# Nanobody edits against an ATP-cone domain-containing protein

The target was an ATP-cone domain-containing protein from Candidatus Saccharibacteria.

Target sequence: MVDTMLVKRGGGLEAYDPAKLRSSLAAACKSVRAPEGEAETSAALAVARVERWLMGRPEVTTADIRRKAAEALVVYNPEAAYIYQQHKNIS

Starting nanobody, numbered sequentially along the chain: DVQLQESGGGLVQAGGSLRLSCAASGSVDSFDVFGWWRQAPGKEREFVARILAGRYPSLADSVKGRFTISIDSAENTLALQMNRLKPEDTAVYYCFADKYGLYWGQGTQVTVSS

Folding the sequences together gives this model.
Amino acid sequence: MVDTMLVKRGGGLEAYDPAKLRSSLAAACKSVRAPEGEAETSAALAVARVERWLMGRPEVTTADIRRKAAEALVVYNPEAAYIYQQHKNIS
Amino acid sequence: DVQLQESGGGLVQAGGSLRLSCAASGSVDSFDVFGWWRQAPGKEREFVARILAGRYPSLADSVKGRFTISIDSAENTLALQMNRLKPEDTAVYYCFADKYGLYWGQGTQVTVSS
Repeated sequence: MVDTMLVKRGGGLEAYDPAKLRSSLAAACKSVRAPEGEAETSAALAVARVERWLMGRPEVTTADIRRKAAEALVVYNPEAAYIYQQHKNIS
Repeated sequence: DVQLQESGGGLVQAGGSLRLSCAASGSVDSFDVFGWWRQAPGKEREFVARILAGRYPSLADSVKGRFTISIDSAENTLALQMNRLKPEDTAVYYCFADKYGLYWGQGTQVTVSS
């Protein structure tokens, strides 16, 4: 359904991978001690929200999708959303 | 589309309690998120509490142990029980829901005097 390409910092293209995004978001939730069921639920819902934004967009940057994922995760786990941004932006 | 209406706000002295209620026009069992955010003067909205998928309550650290969030499916409402209120809890409290999009109530003022 979503066949968006990600434009990486170096200019290369990568196909959007929902499982990779979901795994990253679930990990952020678990890092702030969300139980596994809650973390998986939050990640799934956040991915669905990001995918609604991706519909009709053939290309976005990796920075764009990371920003939208953090914004989506705020709805479900604001603390995890903060950690997701900090981890990607600092380290 | 979802309509949300808050009630129960008001003025209370520090140490007191208030119970906020949010009535929803759609079935609350179908919401992905049902919760509360608040906004104090001059500040951005901040998360207070939510119930995820009708199953997982979560509260901000600043209110844990003092506030309790619950859904009443029979009344189709969300409640926020606020105990041991502090002046820093003064804000407009917004009910919000996620069901294929974000919906916000108009807000209810909570003022905690010292």

All structures and outcomes described here were predicted by computation, and none was measured.

## Leu102Thr

Leu102, in the nanobody's CDR3, lay against the target's Arg49 and Val75. With threonine there, the design was inferior by the score, and the starting sequence remained the incumbent, the best design so far. Threonine hydrogen-bonded to Arg49 but gave up the packing, apparently a poor trade in this setting.

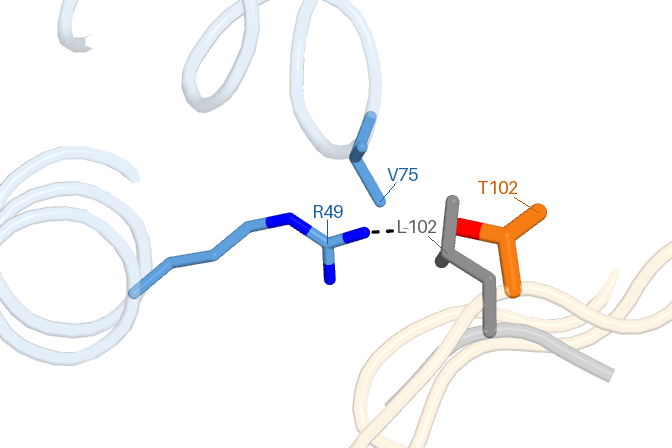
Leu102Thr is shown beside target Arg49 and Val75, with the old side chain gray, the new one orange and target residues blue. Throughout, dashed lines are the polar contacts of just the one model drawn; the text counts only contacts that most of the models share.

## Leu52Tyr, Phe96Met and Asp98Tyr

Leu52 in CDR2 packed against target Thr41, Ser42 and Tyr76. In CDR3, Phe96 grazed target Val75, while Asp98 touched Val75, formed a salt bridge with Arg49 and hydrogen-bonded to Tyr76. The three edits gave a far inferior design, with no reliably predicted binding mode. Crowding at position 52 and the lost charge at 98 were both plausible causes.

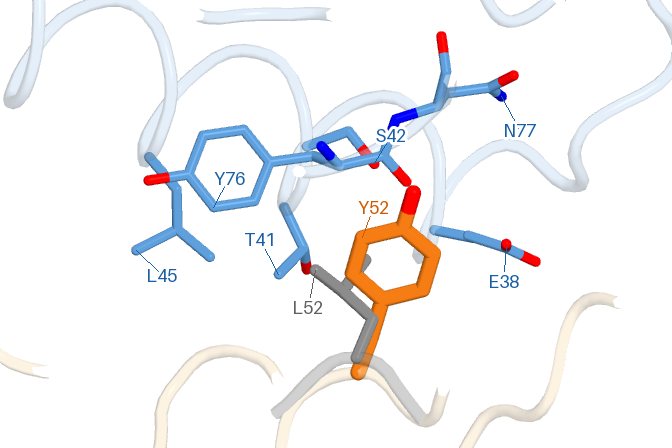
Leu52Tyr is overlaid on the earlier pose, near target Glu38, Thr41, Ser42, Leu45 and Tyr76.

## Ser58Arg

Ser58 in CDR2 only just reached target Glu38. Arginine proved superior by the score, and this design became the incumbent. The longer, positive side chain formed a salt bridge with Glu38 and rested against target Ala34. Pairing with the acidic residue probably accounted for the gain.

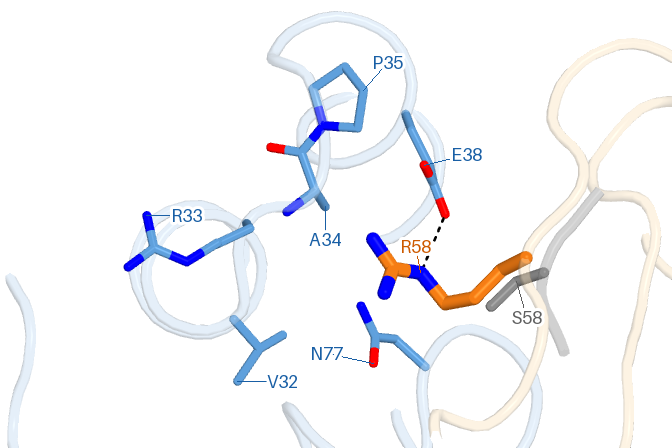
Ser58Arg is shown with target Ala34, Glu38 and Asn77.

## Val33Ala

Val33 in CDR1 touched target Tyr76. Shortening it to alanine produced a superior design, which was carried forward. Alanine kept the contact, while the nanobody's Asp98 gained packing against Tyr76 and its Arg58 against target Asn77. The smaller side chain may have let the surfaces settle closer.

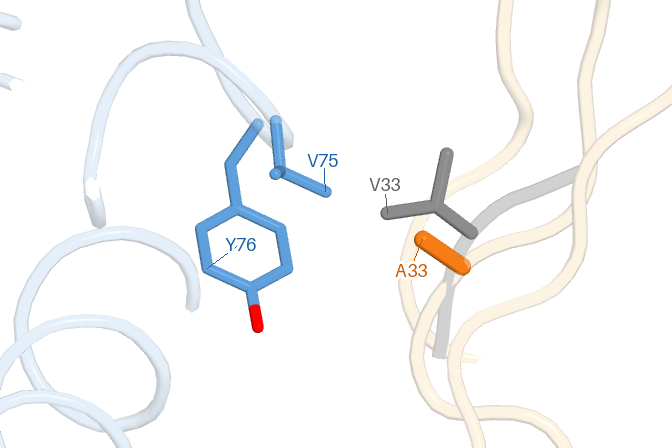
Val33Ala is shown beside target Val75 and Tyr76.

## Arg50Ala, Tyr56Phe and Gly101Glu

In CDR2, Arg50 formed a salt bridge with target Glu38 and hydrogen-bonded to the backbone of target Tyr76, while Tyr56 covered target Gly37 and Glu38. Gly101 in CDR3 had no lasting contact. By the score, the combination was far inferior.

Phe56 kept tyrosine's contacts and added target Thr41, but neither Ala50 nor Glu101 engaged the target, and the nanobody's Leu52 lost much of its packing. Removing arginine's polar anchor was the likeliest cause, although that edit was not isolated.

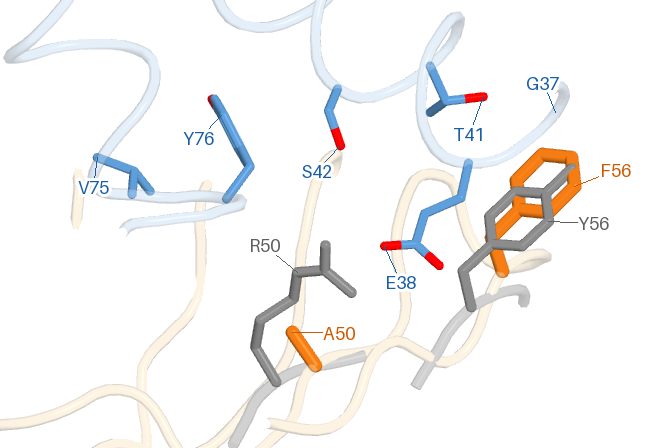
Tyr56Phe and Arg50Ala are shown with target Gly37, Glu38, Thr41 and Tyr76.

## Leu102Thr

In the incumbent, Leu102 now packed only against target Val75. The threonine design was level by the score and was not retained. Thr102 merely brushed Val75 and target Arg49. Leucine, already touching less than at the start, may have had less to lose.

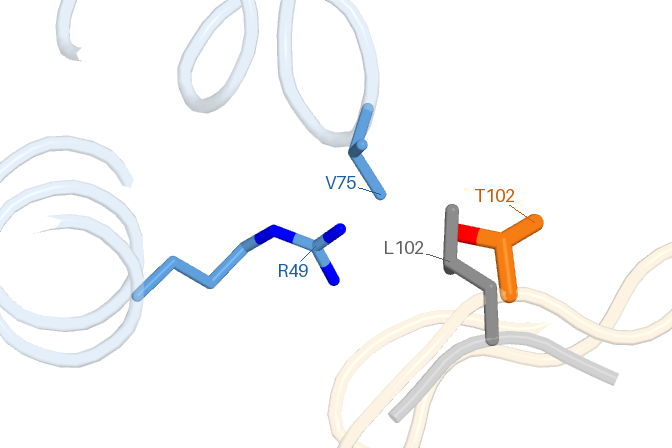
Leu102Thr is shown next to target Arg49 and Val75.

## Leu52Arg

Leu52 sat among target Thr41, Ser42, Leu45 and Tyr76. Arginine in its place made the design far inferior, and the complex could not be modelled with confidence. A long, charged side chain probably did not fit this close-packed site, even with target Glu38 nearby.

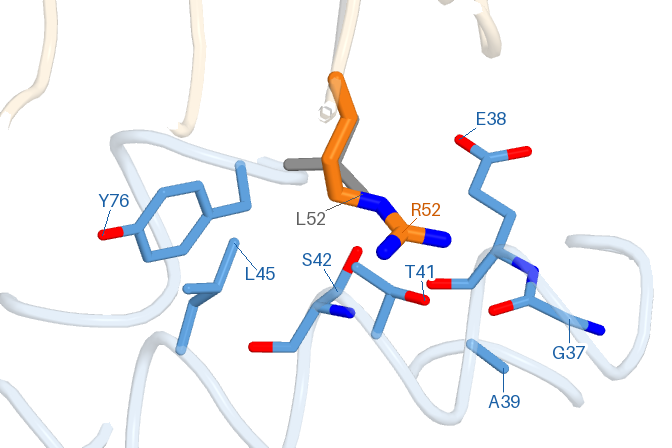
Leu52Arg is overlaid on the earlier pose, among target Glu38, Thr41, Ser42, Leu45 and Tyr76.

## Tyr56Asn

The ring of Tyr56 lay over target Gly37 and Glu38. Asparagine was inferior by the score. It touched only Glu38, and the nanobody's Leu52 lost hold of target Ser42 and Leu45. Glycine leaves a helix backbone exposed, and a flat ring likely covered that patch better than a small amide could.

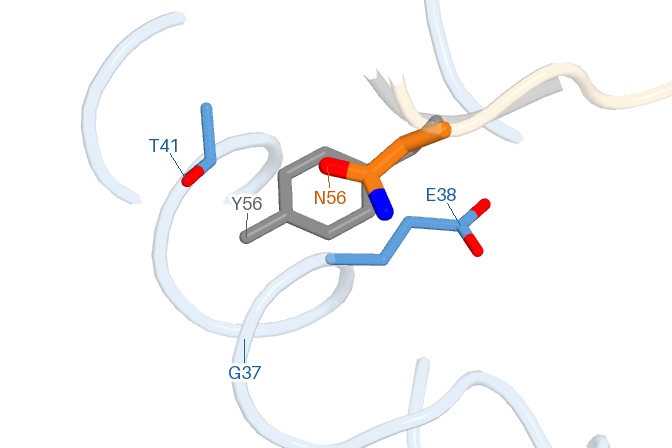
Tyr56Asn is shown against target Gly37, Glu38 and Thr41.

## Tyr56Trp, Tyr100Gly and Gly101Asp

Tyr56 covered target Gly37 and Glu38, Tyr100 in CDR3 leaned on target Arg52, and Gly101 made no stable contact. Together the edits were superior by the score, and all three entered the incumbent.

Trp56 extended the packing to target Thr41, and the backbone of Gly100 hydrogen-bonded to target Arg49 and Arg52. Asp101 found no regular partner. The broader ring or a more flexible CDR3 could have helped, but the credit could not be divided.

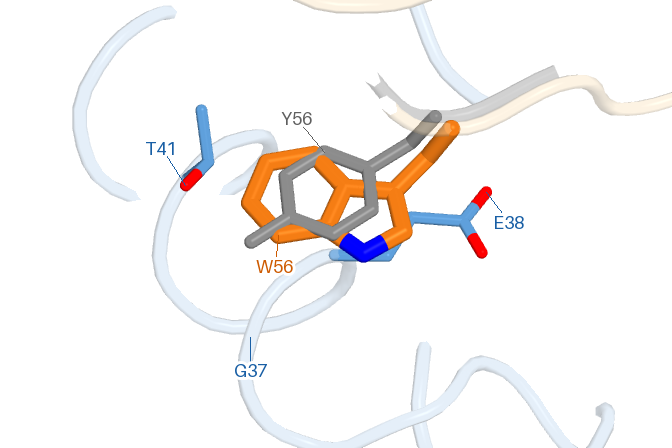
Tyr56Trp is shown over target Gly37, Glu38 and Thr41.

## Asp32Asn

Asp32 in CDR1 rested on target Leu45. Asparagine left the score essentially unchanged, so aspartate stayed. The similarly shaped amide made the same contact, suggesting that the charge mattered little.

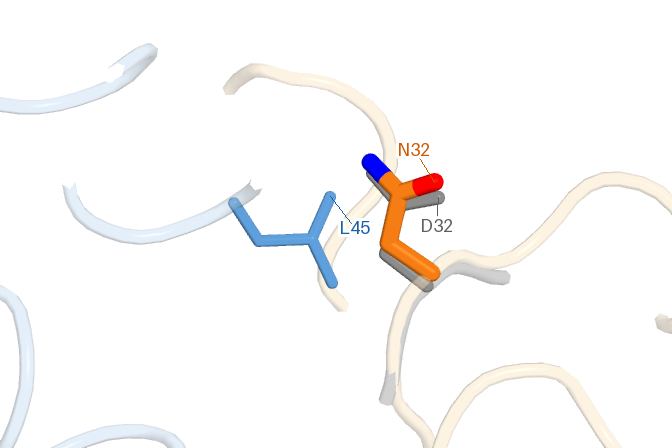
Asp32Asn is shown beside target Leu45.

## Leu102Thr

Leu102 once more packed against both target Arg49 and Val75. The threonine design roughly tied with the incumbent, which stood. Thr102 hydrogen-bonded to Arg49, and the nanobody's Asp98 and framework Trp37 gained packing on target Val75 and Pro78, respectively. These contacts may have offset the loss of leucine's.

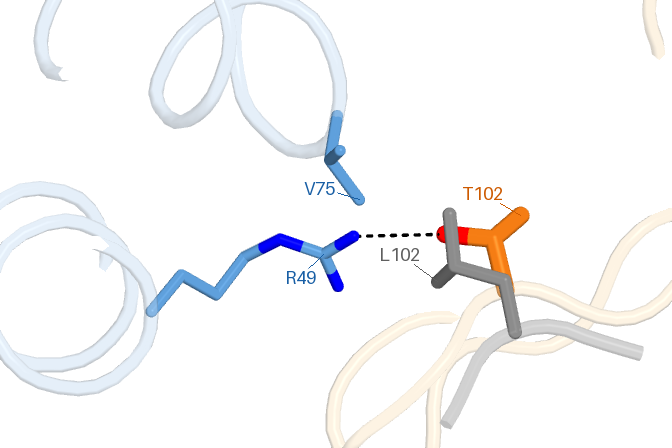
Leu102Thr is drawn with target Arg49 and Val75.

## Asp29Ser, Asp32Asn and Trp56Phe

Asp29 in CDR1 had no persistent contact, Asp32 touched target Leu45, and Trp56 spanned target Gly37, Glu38 and Thr41. The design was comparable by the score and was set aside. Ser29 remained unengaged and Asn32 kept Leu45. Phe56 lost Thr41 but still covered Gly37 and Glu38, so a smaller ring seemed sufficient in this combination.

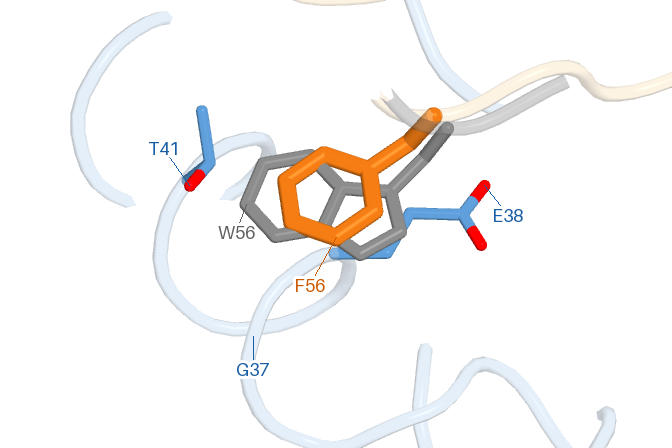
Trp56Phe is shown with target Gly37, Glu38 and Thr41.

## Leu52Trp

Leu52 now contacted target Glu38, Thr41, Ser42 and Tyr76. The score placed the tryptophan design far below the incumbent. Trp52 kept these contacts and added target Leu45, but the nanobody's Ala33 parted from Tyr76. The bulky ring may have wedged the surfaces apart, so that wider contact came with a poorer fit.

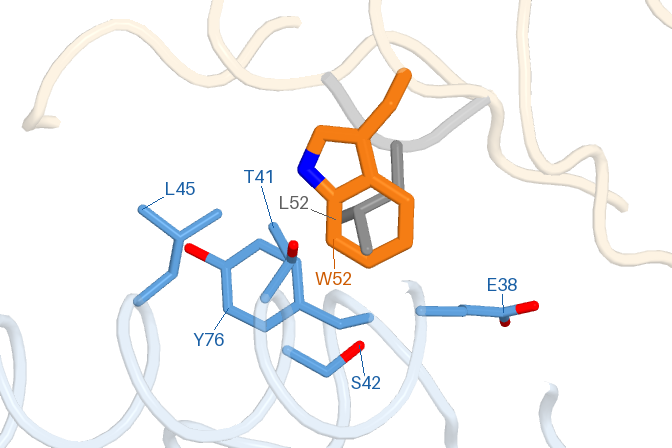
Leu52Trp is shown among target Glu38, Thr41, Ser42, Leu45 and Tyr76.

## Asp32Asn, Arg55Gly and Leu102Thr

Asp32 touched target Leu45, Arg55 in CDR2 had no regular partner, and Leu102 lay on target Arg49 and Val75. This design was neither superior nor inferior, and the incumbent held. Asn32 kept its contact, Gly55 made none, and Thr102 hydrogen-bonded to Arg49. The nanobody's Gly100 lost its own bond to Arg49, and Trp56 exchanged target Thr41 for Pro35. Gains and losses appeared to cancel.

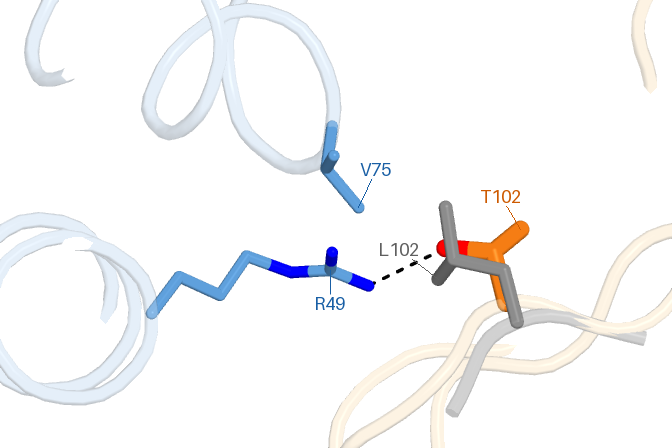
Leu102Thr is shown alongside target Arg49 and Val75.

## Arg50Leu, Leu52Glu and Arg58Tyr

Arg50 and Arg58 both formed salt bridges with target Glu38, and they also contacted target Tyr76 and Asn77, respectively. Leu52 packed against Glu38, Thr41, Ser42 and Tyr76. The edited design was far inferior by the score and had no dependable predicted pose. Removing both positive charges while placing a negative one beside Glu38 likely turned attraction into repulsion, though no single edit could be blamed.

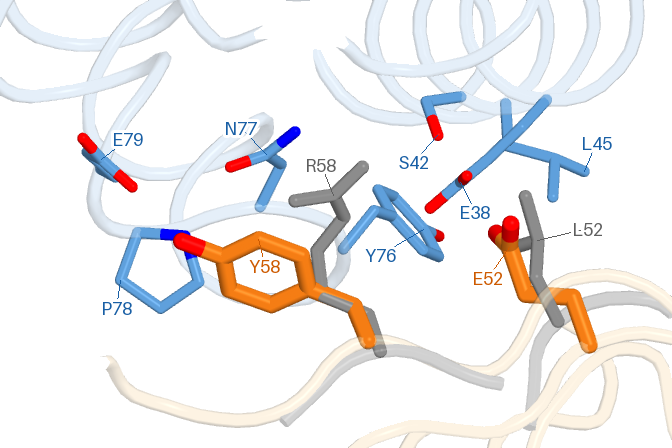
Arg58Tyr and Leu52Glu are overlaid on the earlier pose, near target Glu38, Ser42, Tyr76 and Asn77.

## Ala53Thr

Ala53 in CDR2 made glancing contact with target Thr41. Threonine scored about the same and was not adopted. Its contact was equally slight, as might be expected at the rim of an interface.

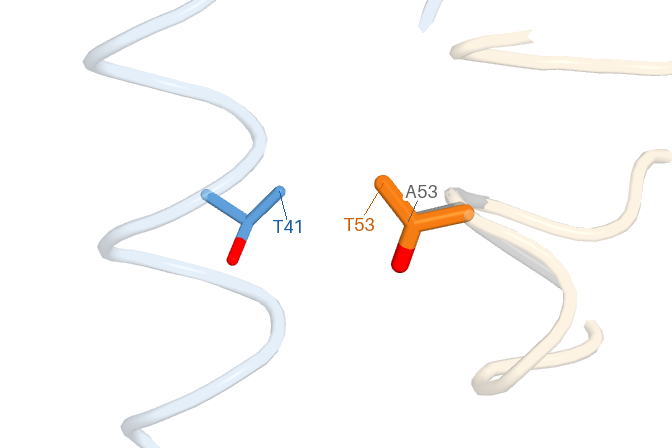
Ala53Thr is shown near target Thr41.

## Ala53Ile

Isoleucine next replaced the same alanine at the edge of target Thr41. The result was on a par with the incumbent, so alanine remained. Ile53 did pack against Thr41, but this peripheral contact apparently added little.

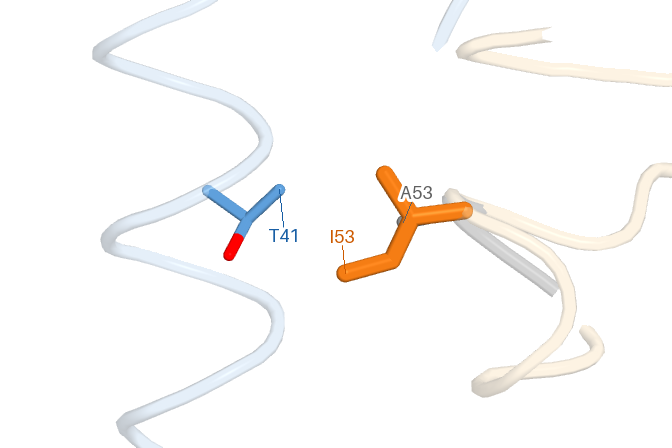
Ala53Ile is shown beside target Thr41.

## Leu52Thr

Leu52, nestled against target Glu38, Thr41, Ser42 and Tyr76, was shortened to threonine. An inferior design resulted. Thr52 lost those contacts and touched only target Leu45. It was probably too short and polar to fill a site that had also tolerated larger residues poorly.

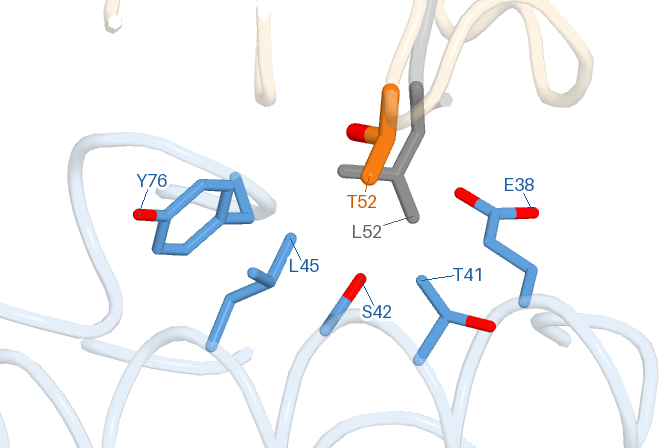
Leu52Thr is shown with target Glu38, Thr41, Ser42, Leu45 and Tyr76.

## Asp98Leu

Asp98 formed a salt bridge with target Arg49 and both hydrogen-bonded to and packed against target Tyr76. Leucine was far inferior by the score. It touched both residues but could form neither polar bond, and the nanobody's Leu102 lost contact with Arg49. Packing alone seemed unable to replace the carboxylate.

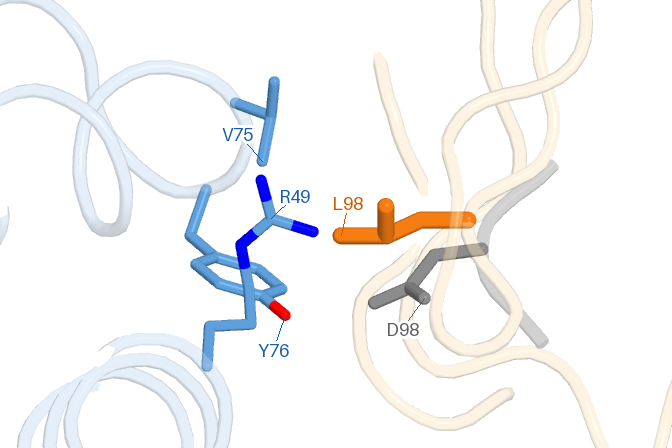
Asp98Leu is shown with target Arg49, Val75 and Tyr76.

## The final design

The best design carried Val33Ala, Tyr56Trp, Ser58Arg, Tyr100Gly and Gly101Asp. It was far superior to the start by the score, and its interface was predicted with confidence.

Final sequence: DVQLQESGGGLVQAGGSLRLSCAASGSVDSFDAFGWWRQAPGKEREFVARILAGRWPRLADSVKGRFTISIDSAENTLALQMNRLKPEDTAVYYCFADKGDLYWGQGTQVTVSS

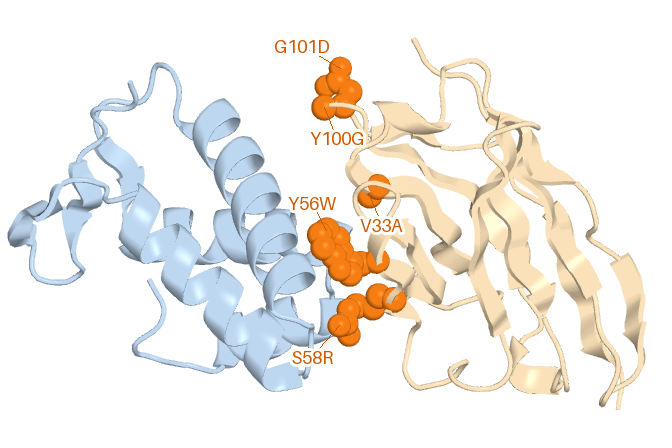
The final complex is shown with the target pale blue, the nanobody pale orange and the side chains changed from the start as orange spheres.

## What this target wants from a binder

The predictions favored complementary charges on either side of a closely fitted core. The nanobody's Arg50 and Arg58 paired with target Glu38, and its Asp98 with target Arg49. Arg50 and Asp98 also hydrogen-bonded to target Tyr76.

For packing, the predictions favored a medium-sized, nonpolar leucine at binder position 52, a small alanine at 33, and an aromatic ring at 56 over target Gly37 and Glu38. Glycine at 100 offered its backbone to target Arg49 and Arg52, though its benefit was never isolated. Framework Trp37 and Phe47 lay against target Val74 and Pro78 but were not varied. Binder positions 32 and 53 tolerated the edits tried, as did 29 and 55 within combinations, and threonine at 102 never surpassed leucine.

The predictions argued against bulky, charged or short polar residues at 52, a small polar residue at 56, a hydrophobic replacement for Asp98 and, on evidence from combined edits only, the removal of Arg50.